# Side-chain changes in a minibinder against a Micromonospora nucleoside deaminase

The binder covered a surface of the Micromonospora nucleoside deaminase made up of largely nonpolar strands, the loops next to them and short stretches of helix, with a few charged side chains among them. The 90-residue minibinder met this surface with two helices and several loop residues. All structures and effects on binding were computed, and none was measured.

Target sequence: MLVDAEGVVLIEDHNTVVSEADITAHPELKLARWAARELPAEKAAGTTMFTSCQPCPMCATAIDRSGLGRVVYALSSEQFEEVKPATPPLPLVRYEGPALFDEARQPIDDYY

Starting binder: MTGKESLLYLLESGRDNPELALSNVLIVLAVLKSEEEAGYEYSEFNFSDDDLDEIYDELYKIEDKYGFDVDELYDGDYSKYYNYFYYYFQ

Here is the predicted structure of the unmutated complex.
Amino acid sequence: MLVDAEGVVLIEDHNTVVSEADITAHPELKLARWAARELPAEKAAGTTMFTSCQPCPMCATAIDRSGLGRVVYALSSEQFEEVKPATPPLPLVRYEGPALFDEARQPIDDYY
Amino acid sequence: MTGKESLLYLLESGRDNPELALSNVLIVLAVLKSEEEAGYEYSEFNFSDDDLDEIYDELYKIEDKYGFDVDELYDGDYSKYYNYFYYYFQ
């Protein structure tokens, strides 16, 4: 839920990860995207996001880029870790690169 | 819409889905707790006592429907509700 500096609710949203089969369908991400599109920077800086849970790292990055001034959440990630059963870690993603660095550097090195 | 009307609309919009209802309850409690910490006289919403009574009446209706403990949730004890938060922390 986004609320401007005058207490006007601008928009609300909810988690649709399961219903949309979209692992990115977090309300915080959708709201951050909306704020980035629809709000002037000054209005975004005075706008608060109220949410049920602490934003995940994906959503937090989007919020940082949105210009929103404040996030308030009921449940922290730490509080959730205290109550959840142990779960297996996600598989690590291998990141490989730079792949084109030598090609991209060739003109620069010649230039110097 | 006013701040009260928006919170009441939020609570109604998800009332028939227990996961959604809990999420909306938590959002409303986050608002109320933030307003209490700022002092209602300096708050963004400027809720009256009658506004707060209406909001809590809706919160307690959802409590009666699903057995959520609104006072426990307001105090930040989420231990009974793990199964509702599973998808938020994946």

Each variant was built from the best design so far, called the reference, and compared with it.

## Phe45 to Tyr

The Phe45 to Tyr variant was expected to bind about as tightly as the reference. Phe45, in a binder loop, had rested against target Val3, Gly7 and Phe50, whereas Tyr kept only Val3. The added hydroxyl apparently offered nothing to this nonpolar patch, and Phe was retained.

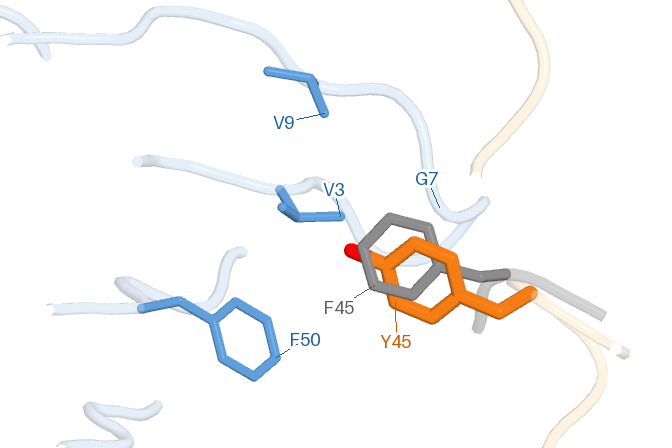
Phe45 to Tyr beside target Val3, Gly7, Val9 and Phe50, with the old side chain gray, the new one orange and target residues blue. The close-ups each come from a single predicted structure, whose polar contacts are dashed; the description keeps to bonds found in a majority of the models.

## Tyr87 to Ile

Given Tyr87 to Ile, the model predicted greatly improved binding. Both side chains at this loop position lay against Val18 in a target helix, and neighbouring binder Tyr86 now reached target Pro85. A compact aliphatic group may suit valine better than a phenol does, although the contacts hardly explained so large a gain. This variant became the reference.

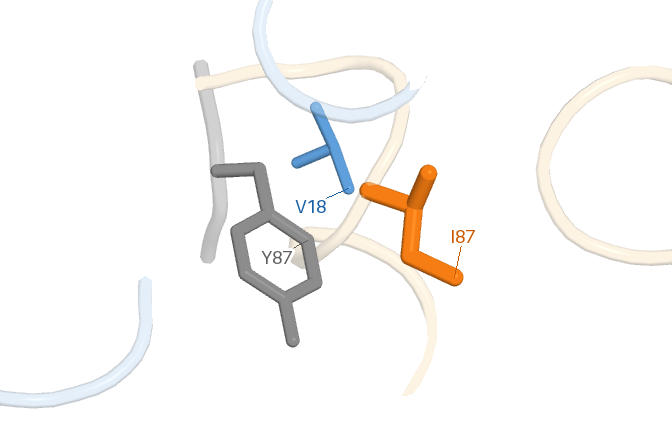
Tyr87 to Ile beside target Val18, with the old binder laid onto the new pose.

## Glu44 to Asn

The modelled complex with Glu44 to Asn was less tight than the reference. This loop glutamate had touched target Ala5, hydrogen-bonded to Thr48 and formed a salt bridge with Arg70. Asn instead hydrogen-bonded to Arg70 and the Asp4 backbone, keeping the backbone bond to Gly7. A short polar side chain probably replaced neither the charge pairing nor the packing, and Glu stayed.

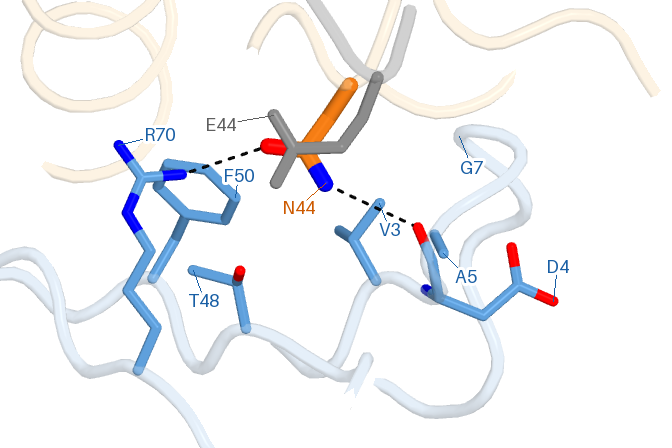
Glu44 to Asn beside target Asp4, Ala5, Gly7, Thr48 and Arg70.

## Ile27 to Lys

The binder with Ile27 to Lys was a weaker predicted hit than the reference. In the binder's second helix, Ile27 had packed against target Met1, Phe50, Thr51 and Ser52. Lys gave up Met1 and Phe50 while gaining a salt bridge with Glu12 and a hydrogen bond to the Asp13 backbone. In this background, the polar gains apparently did not repay the lost hydrophobic packing, so the reference stood.

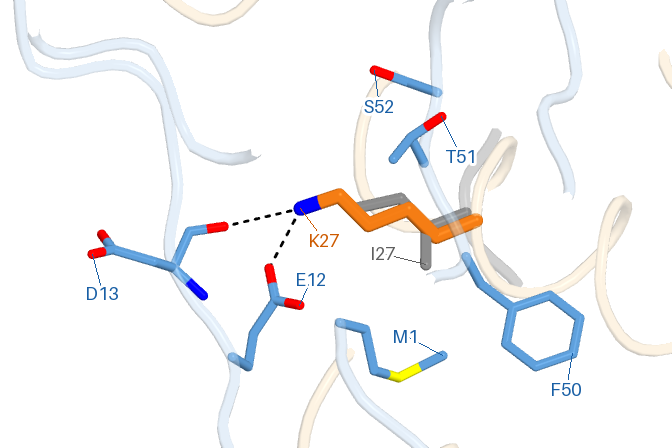
Ile27 to Lys beside target Met1, Glu12, Asp13, Phe50, Thr51 and Ser52.

## Leu10 to Trp, Ala30 to Ser, Glu44 to Asp and Phe85 to Leu

With Leu10 to Trp, Ala30 to Ser, Glu44 to Asp and Phe85 to Leu, one would expect much weaker binding. Trp10 extended from target Glu12 to Asp13 and His14, and Ser30 added Tyr73. Asp44 kept the salt bridge to target Arg70 but lost Ala5 and Thr48, while Leu85 held Phe80 but lost Leu75 and Val83. No single change could be blamed, and none was kept.

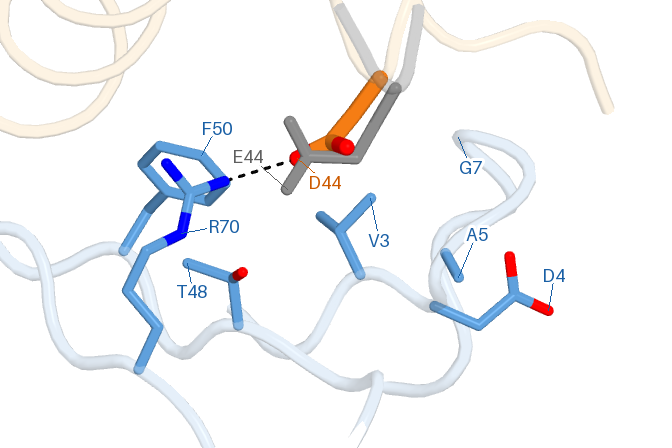
Glu44 to Asp beside target Ala5, Gly7, Thr48 and Arg70.

## Ile27 to Lys, Glu44 to Leu, Asp75 to Asn and Phe85 to Leu

Given Ile27 to Lys, Glu44 to Leu, Asp75 to Asn and Phe85 to Leu, the model expected improved binding. Leu44 traded the polar bonds to target Thr48 and Arg70 for packing on Phe50, retaining Ala5 and the Gly7 backbone bond. Lys27 again paired with target Glu12, Leu85 touched only Phe80, and position 75, in the binder's fourth helix, made no steady contact before or after.

Leu44 may have restored the cover of target Phe50 that Lys27 removed, which would explain why Lys27 had fared differently alone. No variant isolated this effect. All four changes entered the reference.

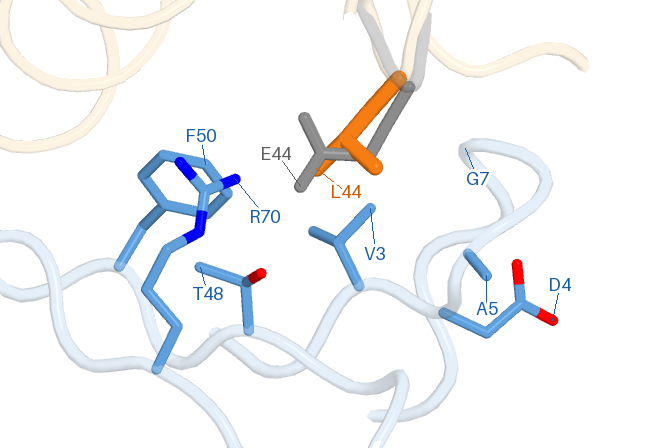
Glu44 to Leu beside target Ala5, Gly7, Thr48, Phe50 and Arg70.

## Ser34 to His and Tyr78 to His

The complex with Ser34 to His and Tyr78 to His was predicted to be far less tight. His34, in the second helix, preserved serine's hydrogen bond to target Arg70 and added packing on Phe50 and Val72. Loop residue His78 kept target Leu75 but lost Gln79 and Ala74, including a hydrogen bond to the latter's backbone. Crowding at 34 or a smaller, more polar ring at 78 could have been responsible. Both were discarded.

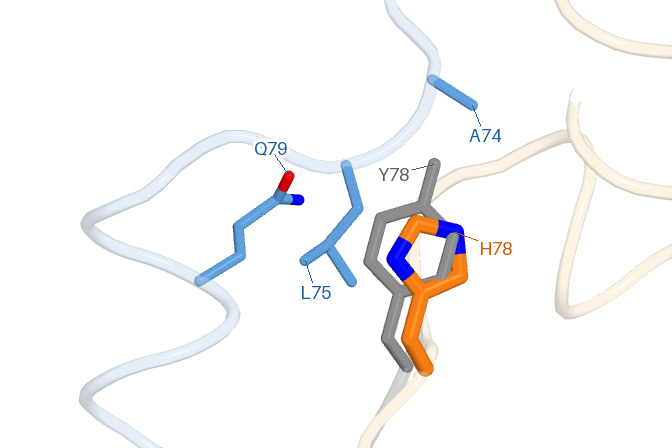
Tyr78 to His beside target Ala74, Leu75 and Gln79.

## Val31 to Gly, Leu44 to Gln, Phe45 to Leu and Leu85 to Met

The binder with Val31 to Gly, Leu44 to Gln, Phe45 to Leu and Leu85 to Met was a far weaker predicted hit. The model could not place it reliably, so its contacts were unknown. Binder Val31 and Leu44 had both covered target Phe50, with Phe45 on Val3 and Gly7 and Leu85 on Phe80. Thinning this nonpolar cover and putting glycine in a helix plausibly contributed. The reference was unchanged.

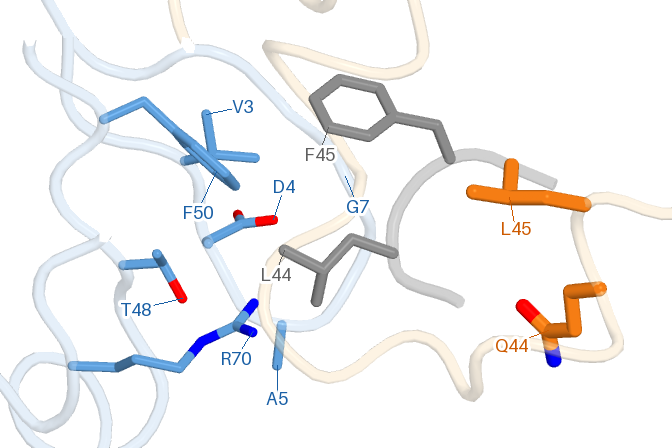
Leu44 to Gln and Phe45 to Leu near target Val3, Ala5, Gly7 and Phe50, with the variant laid onto the earlier design's pose.

## Leu26 to Met, Ala30 to Lys, Gly76 to Asp and Tyr88 to Phe

The variant with Leu26 to Met, Ala30 to Lys, Gly76 to Asp and Tyr88 to Phe was expected to bind much more weakly. Its position on the target was also uncertain. Previously, binder Leu26 and Ala30 had met target Ala74, Gly76 had grazed Gln79, and Tyr88 had touched Asn15. A long, charged lysine may not have fitted where alanine sat, but the changes were not separated, and all were dropped.

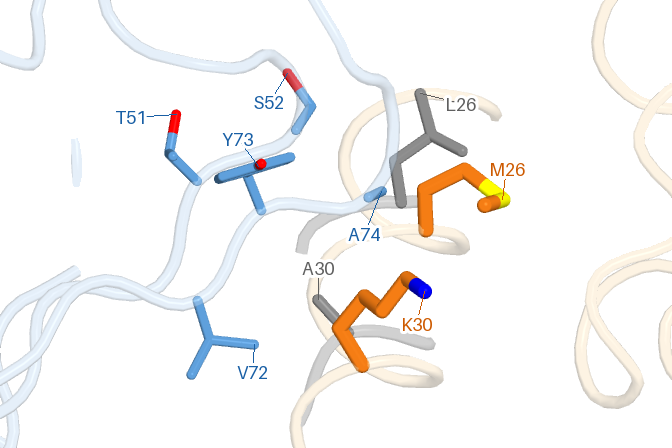
Ala30 to Lys and Leu26 to Met near target Ser52, Tyr73 and Ala74.

## Val31 to Ala and Gly76 to Ala

Given Val31 to Ala and Gly76 to Ala, the model predicted sharply diminished binding. Ala31 still touched target Phe50, and Ala76 still only brushed Gln79, so the contacts did not account for the loss. Alanine may have covered the ring less fully than valine, or the binder loop may have needed glycine's flexibility. Neither change was kept.

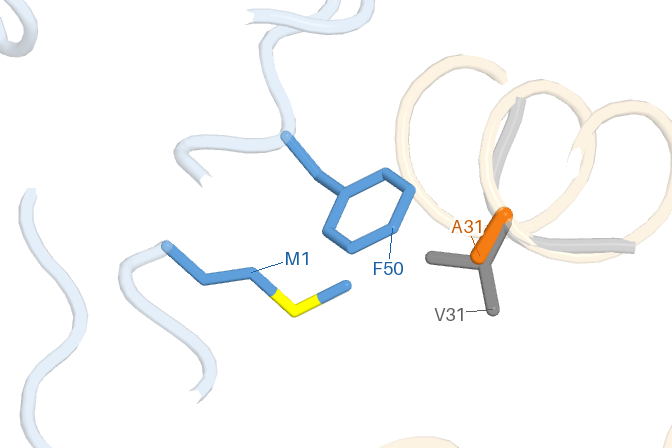
Val31 to Ala beside target Met1 and Phe50.

## Leu10 to Lys

The modelled complex with Leu10 to Lys was less tight than the reference. Lys, in the first helix, kept leucine's packing on target Glu12 and added a salt bridge, while binder Leu20 lost target His14. Because binder Lys27 already paired with Glu12, a second positive charge there may have been redundant or repulsive. Leu remained.

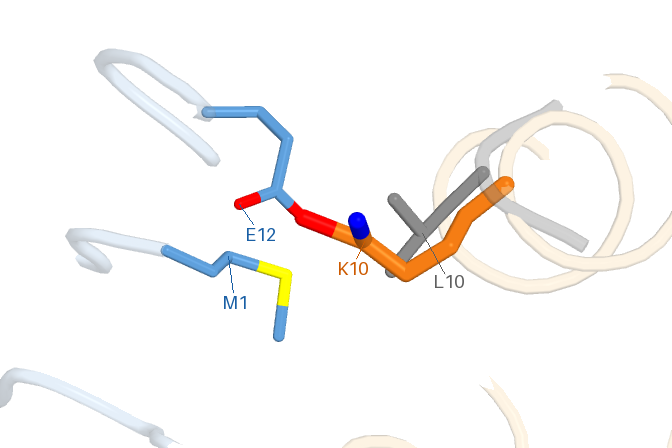
Leu10 to Lys beside target Met1 and Glu12.

## Tyr82 to Asn

The binder with Tyr82 to Asn was a comparable predicted hit to the reference. This loop tyrosine had lain across target Phe80, Val83, Lys84 and Pro85, whereas Asn only skimmed Val83 and Pro85. Binder Leu85 gained target Leu75 and Val83, perhaps compensating. The ring seemed dispensable, but without an improvement the reference kept it.

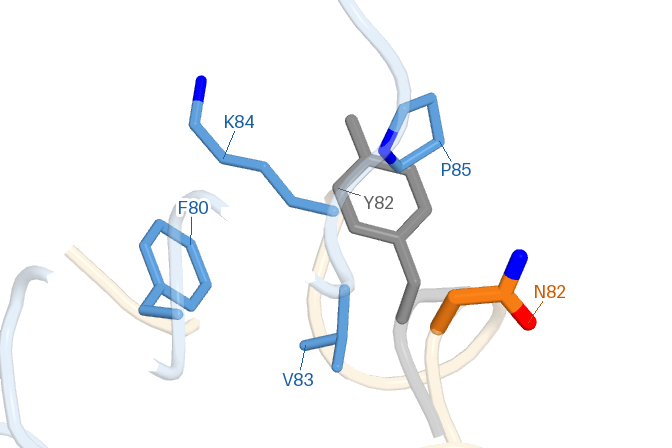
Tyr82 to Asn beside target Phe80, Val83, Lys84 and Pro85.

## Ser23 to Asn and Ser34 to Leu

One would expect the variant with Ser23 to Asn and Ser34 to Leu to bind far more weakly. Within the second helix, Asn23 kept the hydrogen bond to target Ser52. Leu34 exchanged the hydrogen bond to target Arg70 for packing on Phe50, Arg70 and Val72. Both variants that enlarged position 34 fared poorly, suggesting limited room, although each carried another change. The serines were retained.

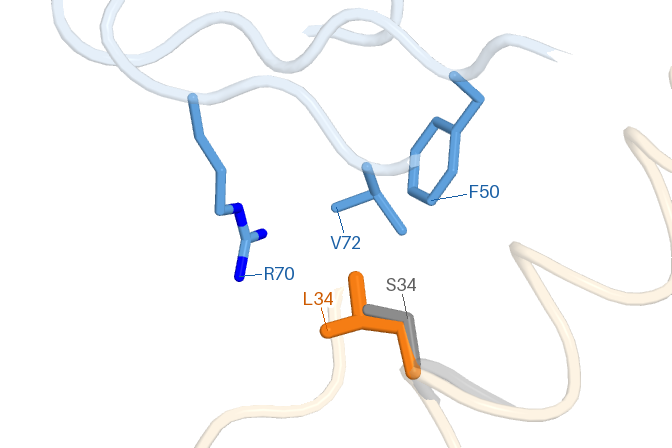
Ser34 to Leu beside target Phe50, Arg70 and Val72.

## Tyr78 to Phe and Leu85 to Phe

Given Tyr78 to Phe and Leu85 to Phe, the model expected improved binding. Phe78 stayed on target Leu75 and Gln79 but lost Ala74 and the hydrogen bond to its backbone, which was therefore apparently not essential. Phe85, the starting residue, again spanned target Leu75, Phe80 and Val83. Two nonpolar rings plausibly suited this hydrophobic patch, though their shares were unresolved. The pair joined the reference.

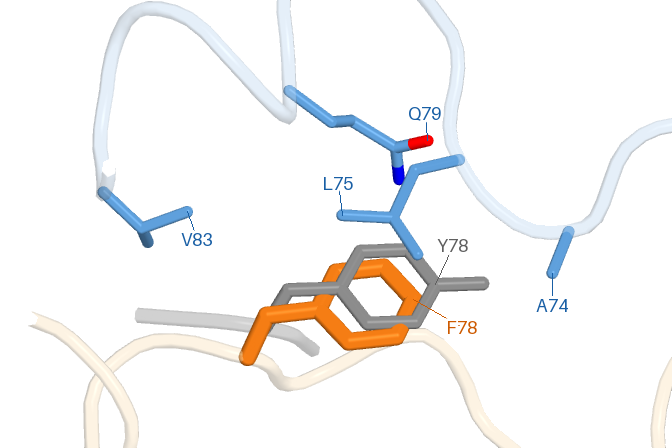
Tyr78 to Phe beside target Ala74, Leu75, Gln79 and Val83.

## Leu44 to Phe

The complex with Leu44 to Phe was predicted to be much less tight. Phe touched target Ala5 and Arg70 but lost Phe50 and the backbone bond to Gly7. Farther away, binder Tyr88 and Gln90 also lost contacts. The ring was probably too bulky to leave the loop seated, and Leu stayed.

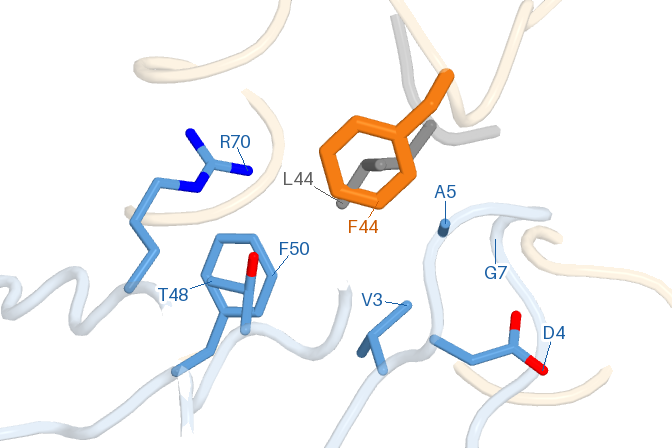
Leu44 to Phe beside target Ala5, Gly7, Phe50 and Arg70.

## Ser6 to Thr, Val31 to Ile, Leu44 to Phe and Phe45 to Gln

The binder with Ser6 to Thr, Val31 to Ile, Leu44 to Phe and Phe45 to Gln was a far weaker predicted hit. Thr6 and Ile31 each added target Met1, which binder Leu7 lost. Phe44 now reached target Val3 and Phe50 but again lacked the Gly7 backbone bond, and Gln45 made no lasting contact. Phe44 had been costly alone and likely contributed here. The set was rejected.

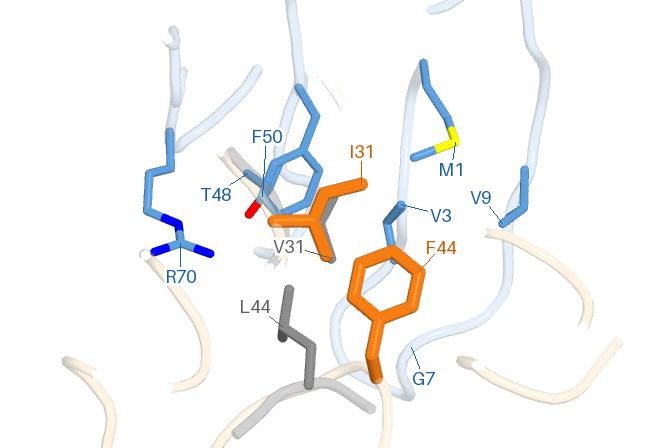
Leu44 to Phe and Val31 to Ile beside target Met1, Val3, Gly7 and Phe50.

## Leu7 to Tyr

The Leu7 to Tyr variant was expected to bind much more weakly. Tyr, in the first helix, kept target Met1 and added Val9, but binder Leu44 lost both Phe50 and its backbone bond to target Gly7. The larger ring may have displaced that loop, so Leu was kept.

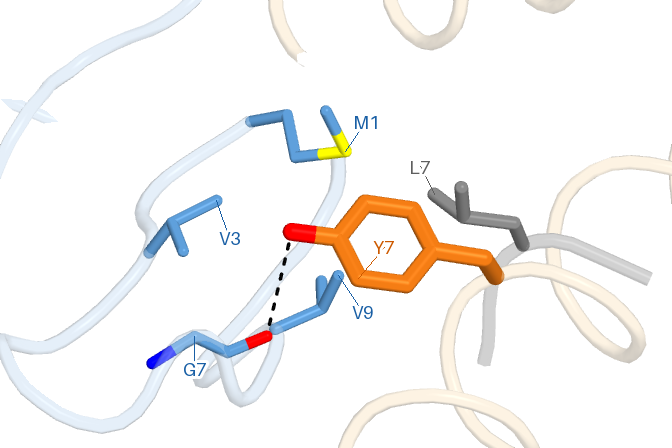
Leu7 to Tyr beside target Met1, Val3, Gly7 and Val9.

## The resulting design

The best design carried Ile27 to Lys, Glu44 to Leu, Asp75 to Asn, Tyr78 to Phe and Tyr87 to Ile. It was predicted to bind far better than the start, with a confidently modelled interface.

Final binder: MTGKESLLYLLESGRDNPELALSNVLKVLAVLKSEEEAGYEYSLFNFSDDDLDEIYDELYKIEDKYGFDVDELYNGDFSKYYNYFYIYFQ

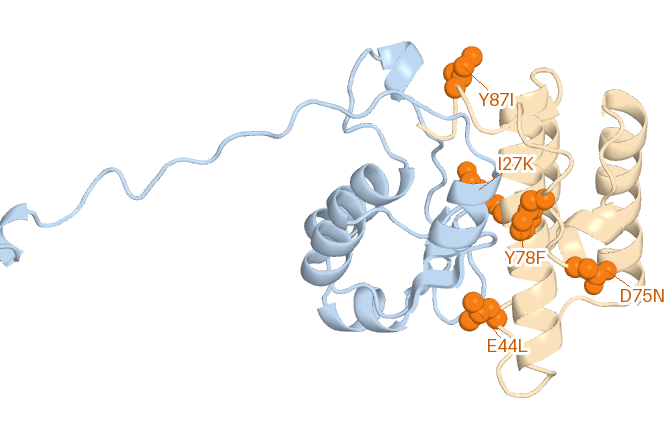
The whole final complex, with the target pale blue, the binder pale orange and side chains that differ from the start as orange spheres.

## What this target wants from a binder

The predictions favored closely fitted nonpolar side chains on the target's strands: binder Leu7 on Met1, Val31 and Leu44 on Phe50, and Phe45 by Val3, where Tyr was tolerated. The backbone bond from binder 44 to target Gly7 was absent from several much weaker variants and appeared worth preserving.

On the target's helices and adjoining loops, they favored Ile87 against Val18, the only gain traced to a single change, and Phe78 with Phe85 over Leu75, Phe80 and Val83. Binder position 82 did not need a ring. Lys27 opposite target Glu12 was favored only alongside other changes, including Leu44.

The predictions argued against Phe or Asn at binder 44, Tyr at 7 and Lys at 10. Less certainly, since other changes were present, they disfavored enlarging Ala30 or Ser34, shrinking Val31 and replacing Gly76. An added contact or salt bridge did not by itself signal tighter predicted binding.